User: Here are the target, a bacterial Ig-like domain-containing protein from a Deltaproteobacteria bacterium, and a 66-residue minibinder.

Target: MLIMLVALACAHKDHHDDSAAEATASVSFLAPLDEELVVLGDNSASLLVEGFTLVDVERHNEGTPEGFVRLSLDGVMVAESGLTQLPYTLTETGEHTLTAELFYSDGDALEPPVSASVTFTGVVE

Starting binder: ESYAERVRRIPERLAERLRRAGYDVLRIEARVDENGILNVDLLFEKSDGTIRSRIVRKNVPRGPLQ

The two are predicted to dock like this:
Amino acid sequence: MLIMLVALACAHKDHHDDSAAEATASVSFLAPLDEELVVLGDNSASLLVEGFTLVDVERHNEGTPEGFVRLSLDGVMVAESGLTQLPYTLTETGEHTLTAELFYSDGDALEPPVSASVTFTGVVE
Amino acid sequence: ESYAERVRRIPERLAERLRRAGYDVLRIEARVDENGILNVDLLFEKSDGTIRSRIVRKNVPRGPLQ
């Protein structure tokens, strides 16, 4: 039975063929921490990223997948960066949520998506 | 909660978070700089032996909260 060649023609591979390395990518927050107090004004989020290389330019590398982080405040994008420290401005008190998600350099999200969220409280001094 | 308690708690929470995530915390040093910003210098290690270094900067509220 020699029909296997037709099955190969139906395989669809994306330009992001990052097998095992993509499965181990992660992101998390070091600042703010859950339920932490954040003073209104200009702030920085600090992230821990593993299994994924942050870069500020598009390029082709072998090995670990590369890209950037998108930071959103209450569902609204506020920064994108190839760095693990990202700025955001907090203008209202009360409960807020930051979300960080990893993206390939071309702007595609990872599959499955790699993200983290943290909820914190905005305060006035 | 006093300012001093807030400042003390942040390094403790960071260390706890890192340990729960499977890191060995090798060093934590916290100081408030000349601009009044808390700087927490973190040195930690993943199971693969790779060492990570981070500085977390935070404006810690000083007075009683309303």

Where do they meet?

Reply: The site combines target strand residues, including L30, L37, V39, L48 and E50, with a loop spanning L33 to E36. The binder engages it mainly through its first helix, third strand and loops. All structures and outcomes here are computed predictions, untested by experiment.

User: What does R17K do in the binder's first helix?

Reply: Predicted binding is stronger. Arginine only grazes target F29, L33 and D34, whereas lysine hydrogen-bonds to the F29 backbone. The shorter side chain may place its charge better for that carbonyl. This variant becomes the incumbent, the design to beat.

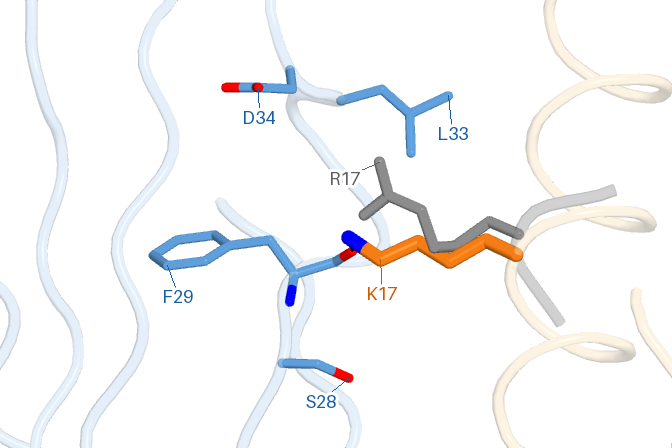
R17K near target F29, L33 and D34, with the old side chain gray, the new one orange and target residues blue. Only one of the repeated predictions is pictured each time, with dashes for its possible hydrogen bonds; the text follows the consensus of the predictions, so the two can differ.

User: What about R13L+K17M+L65I, in that helix and the tail?

Reply: It ranks far worse. Binder L13 still touches target L33, and M17 rests against L30, but the hydrogen bonds to the D34 and F29 backbones vanish, as does binder K58's bond to L37. I65 keeps leucine's contacts with target L37 and V123. The lost bonds are a plausible cause, though no mutation is isolated.

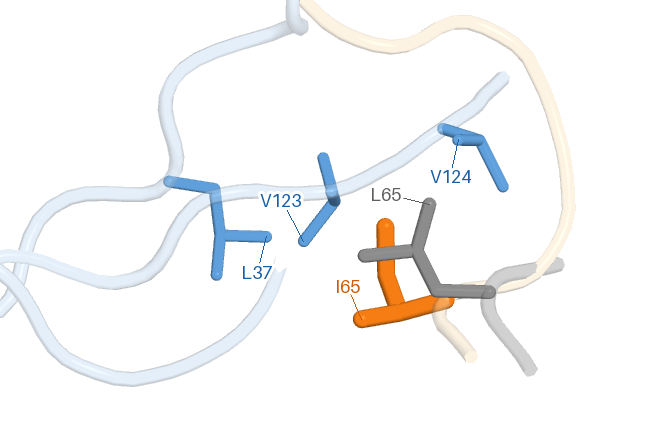
L65I beside target L37, V123 and V124.

User: And Y23F, in a binder loop?

Reply: Predicted affinity is about the same, so the incumbent stays. Phenylalanine keeps the ring against target L48 and E50 but cannot hydrogen-bond to E50. That hydroxyl seems dispensable.

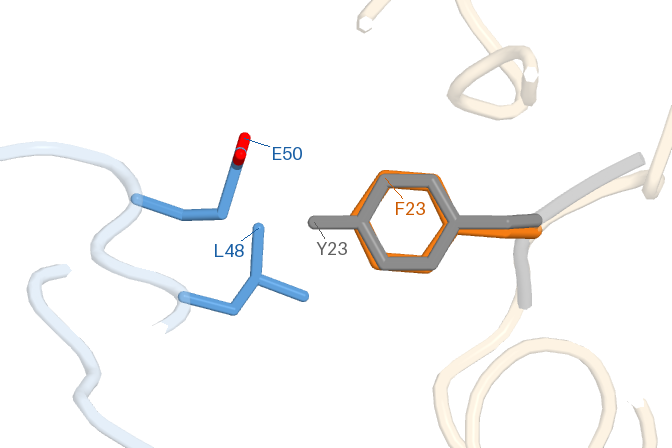
Y23F with target L48 and E50.

User: Does I55T, in the third strand, matter?

Reply: The ranking hardly moves. Either residue bonds to target Q85 through its own backbone, which probably explains the indifference to the side chain.

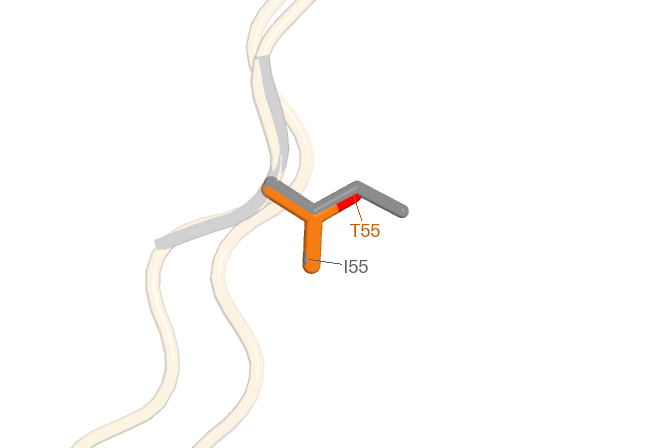
I55T, with no target residue close enough to be drawn.

User: How does R13Y fare in the helix?

Reply: The modelled interface deteriorates sharply. Tyrosine retains contact with target L33 but loses arginine's hydrogen bond to the D34 backbone. This single mutation shows that R13 matters, probably because its long, positive side chain suits the backbone carbonyl and the acidic loop around it.

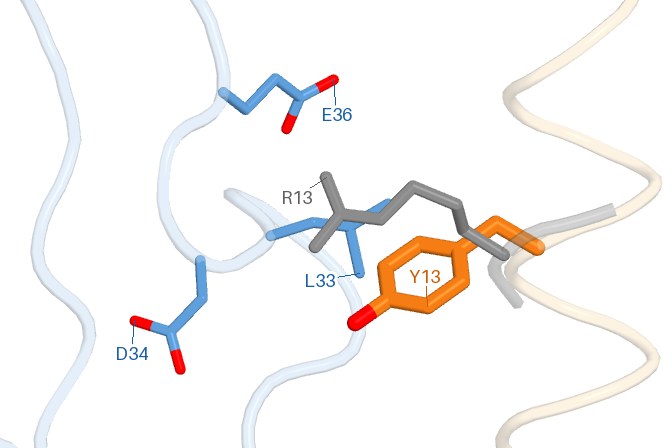
R13Y next to target L33, D34 and E36.

User: What comes of V56I, in the third strand?

Reply: Predicted binding is essentially unchanged. Valine skims target L30, A31 and S46, while the larger isoleucine settles against A31. Binder R54 meanwhile trades L30 for T84, with no evident net gain, and the incumbent stands.

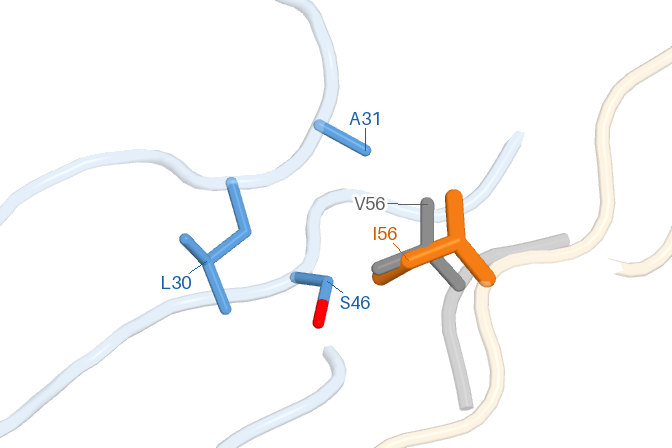
V56I among target L30, A31 and S46.

User: What about R57P+K58F+V60P, in that strand and the following loop?

Reply: Predicted affinity increases, making this the new incumbent. Binder K58 loses its salt bridge with target E36 and its bond to the L37 backbone, but F58 lies against A31, L33 and E36. P57 meets target Q85, where arginine had no lasting partner. P60 brushes L37 and V39, instead of valine's faint contact with E125.

The helix also engages further: binder Y3 reaches L37, R6 bonds to the E35 backbone, and I10 meets E36. Binder R54, I55 and L65 lose their links to L30, Q85 and V123, respectively. Burying a ring and stiffening the chain with prolines could both help, but their shares are unknown.

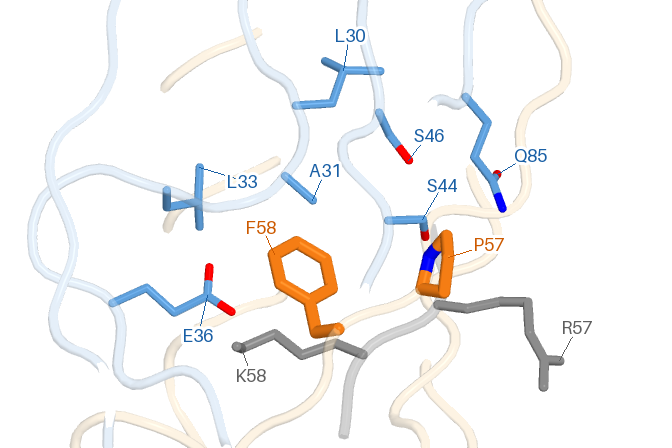
K58F and R57P with target L30, A31, L33, E36 and Q85.

User: And K46V, in the second strand?

Reply: It ranks level with the incumbent and is not kept. Both side chains only graze target E50, so lysine's charge apparently adds little. Binder I10 loses its E36 contact without visible cost.

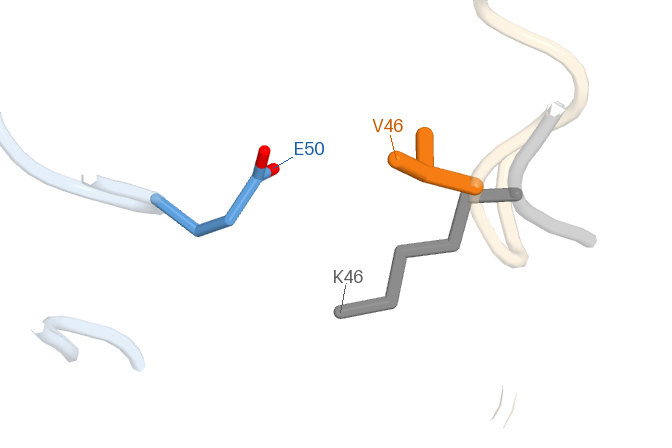
K46V near target E50.

User: What happens with L14Y+F44Y+F58I, across the helix and two strands?

Reply: The combination is predicted to impair binding severely. Binder Y14 adds target A31 to leucine's L30 and L33 contacts, but Y44 loosens from L48, and I58 leaves L33 and scarcely reaches A31 or E36. Other contacts shuffle, and binder R52's salt bridge with E50 breaks. Crowding at 14 or poorer filling at 58 could be responsible.

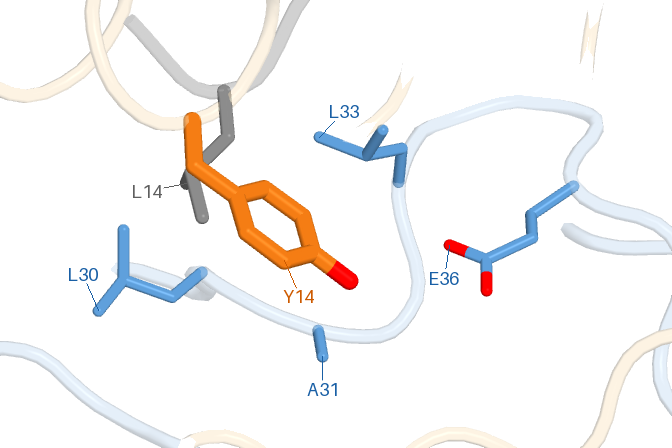
L14Y with target L30, A31, L33 and E36.

User: How about R62L, in the loop after the third strand?

Reply: The modelled interface is about as good, and the incumbent remains. Leucine gives up arginine's packing against target E125, and binder I10 leaves E36. The hydrogen bond to E125 survives because it uses the binder's backbone, which may be what counts here.

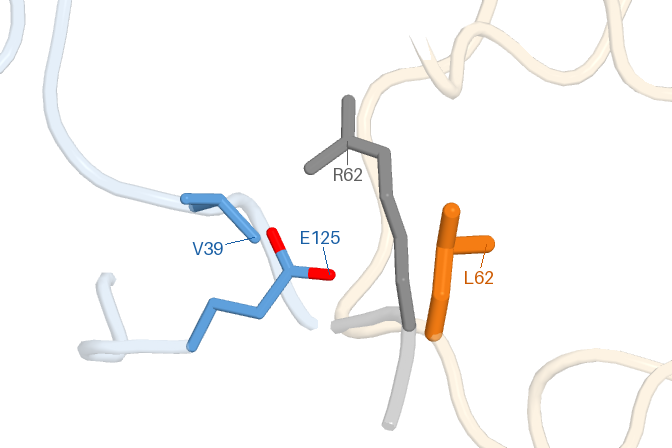
R62L near target V39 and E125.

User: And L14T+K17I+R54P, in the helix and third strand?

Reply: Predicted binding holds about steady, so nothing is carried forward. Binder T14 and I17 touch the target's L30 and L33 only lightly, and the F29 bond disappears. P54 loses arginine's bonds to target T84 and the L47 backbone, while binder Y3 and R6 let go of L37 and E35.

New contacts may compensate: binder R52 bonds to the V49 backbone, I55 regains Q85, and V56 meets S46. So K17's bond is not indispensable in every setting.

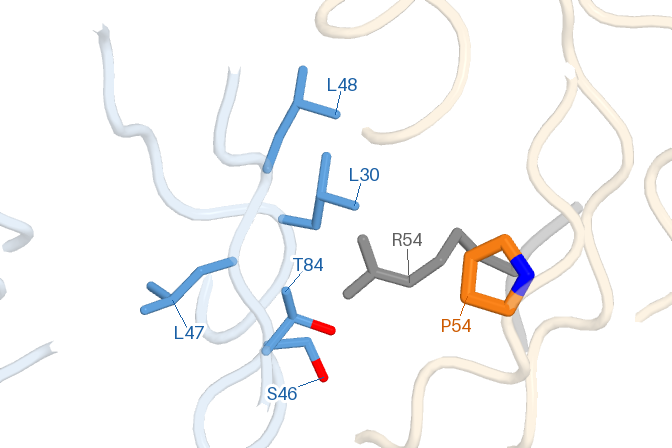
R54P with target L30, S46, L47, L48 and T84.

User: What does R52E do in the third strand?

Reply: It ranks about the same and is not adopted. The salt bridge with target E50 goes, and glutamate merely brushes L48. Tolerance of a charge reversal suggests that this pairing contributes little.

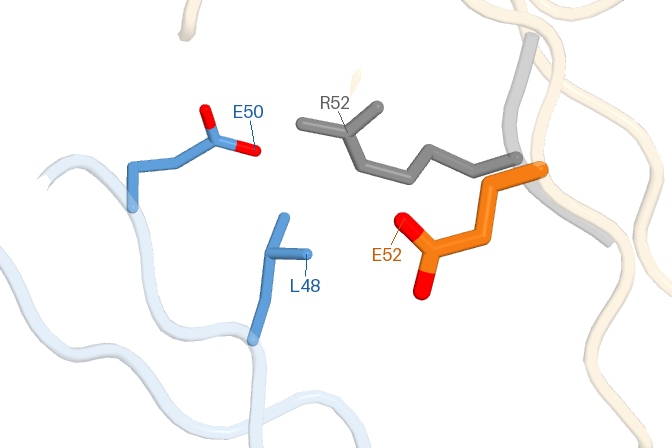
R52E near target L48 and E50.

User: What about L14W+K17M+P57Q, again in the helix and third strand?

Reply: Predicted binding is much weaker. The variant has no reliable placement, so its contacts cannot be read. In the incumbent, these positions meet target L30 and L33, F29, and Q85, respectively. Tryptophan may be too large for leucine's space, but that is an inference.

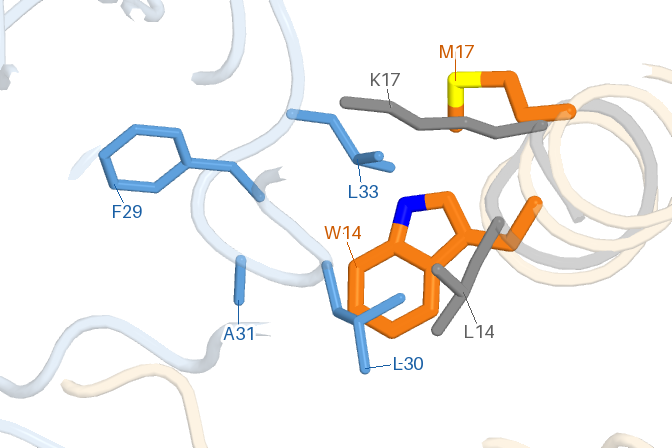
L14W and K17M laid onto the earlier design's pose, with target F29, L30, A31 and L33.

User: And R13F+L18V+V56W?

Reply: This ranks far worse, and the binding geometry is uncertain. Phenylalanine cannot make binder R13's bond to target D34. Binder L18 in the helix and V56 in the strand both normally touch L30, so shrinking one and greatly enlarging the other may also spoil the fit.

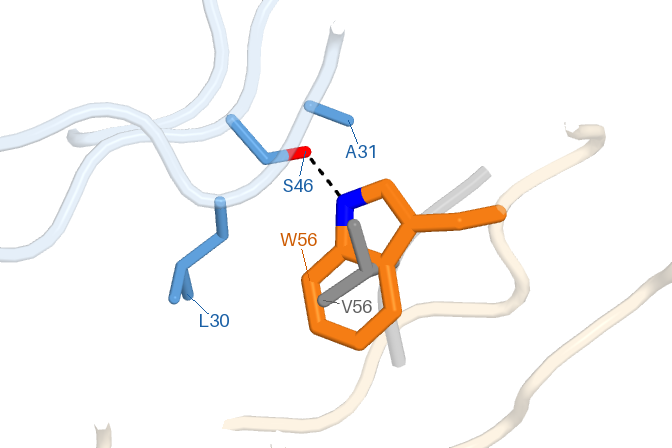
V56W with target L30, A31 and S46.

User: How does I10L+L14F+N59R do, in the helix and the loop after the third strand?

Reply: Predicted affinity decreases steeply. Binder N59 makes two hydrogen bonds with the target's V39 backbone and one with N43, whereas arginine simply leans on V39. L10 leaves target E36 and only skims L33. F14 keeps L30 and L33, yet binder F58 loses A31 and L33, and P57 loses Q85. New contacts from binder K17, L18 and L42 evidently do not compensate. The lost bonds or a ring at 14 displacing F58 could explain this.

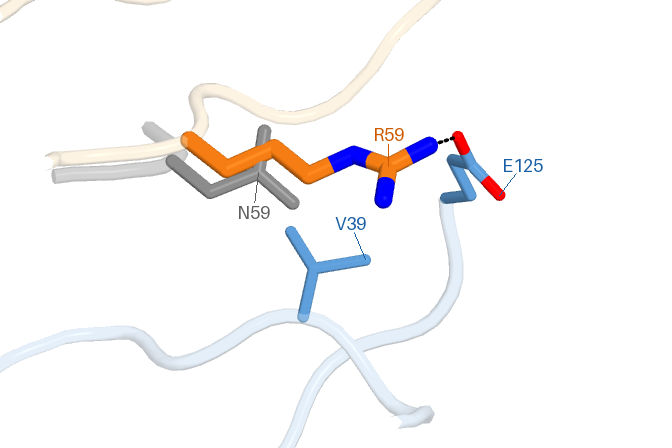
N59R with target V39 and E125, the old binder laid onto the new pose.

User: What about K17R+V56R+F58R?

Reply: The modelled interface deteriorates greatly, leaving no dependable arrangement to inspect. Position 17 reverts to the residue that lacked the F29 bond. Arginines also replace binder V56 and F58, which cover target L30, A31 and L33. Charge probably suits that nonpolar patch poorly, though the mutations are not separated.

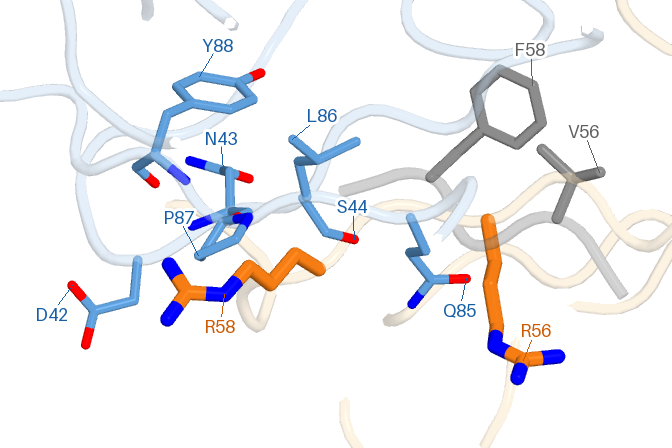
F58R and V56R laid onto the earlier design's pose, with target residues including D42, N43, S44 and Q85.

User: Which design is best overall?

Reply: The one carrying R17K+R57P+K58F+V60P. It ranks far better than the start, and its interface is predicted with confidence.

Final binder: ESYAERVRRIPERLAEKLRRAGYDVLRIEARVDENGILNVDLLFEKSDGTIRSRIVPFNPPRGPLQ

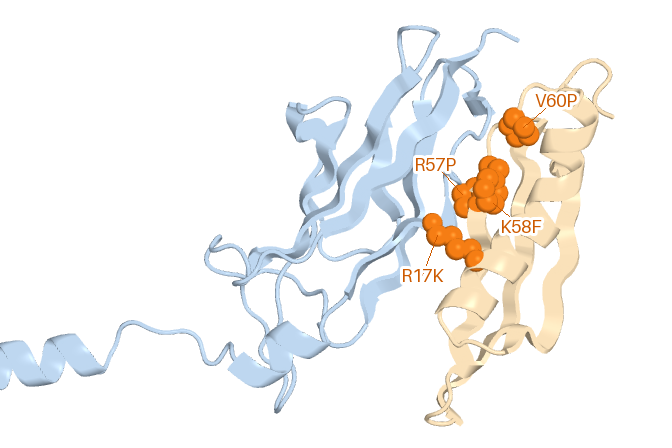
The final complex, with the target pale blue, the binder pale orange and side chains that differ from the start as orange spheres.

User: What does this target want from a binder?

Reply: The predictions favor nonpolar cover over target L30, A31 and L33, bordered by hydrogen bonds to the target's backbone. In the best design, binder L14, L18, V56 and F58 supply that cover, while Y3 and P61 meet L37. The clearest single-position preferences are arginine over tyrosine at 13, bonding to D34, and lysine over arginine at 17, bonding to F29. Keep P57, F58 and P60 as a set, and preferably N59 for its bonds to V39 and N43.

Avoid hydrophobic replacements at 13, aromatic rings at 14, and tryptophan or arginine at 56. Every such variant ranks far worse, although only R13Y is tested alone. Binder positions 46, 52, 55 and 62 each tolerate a substitution, as does removing the hydroxyl at 23, so pairing with target E50 appears optional.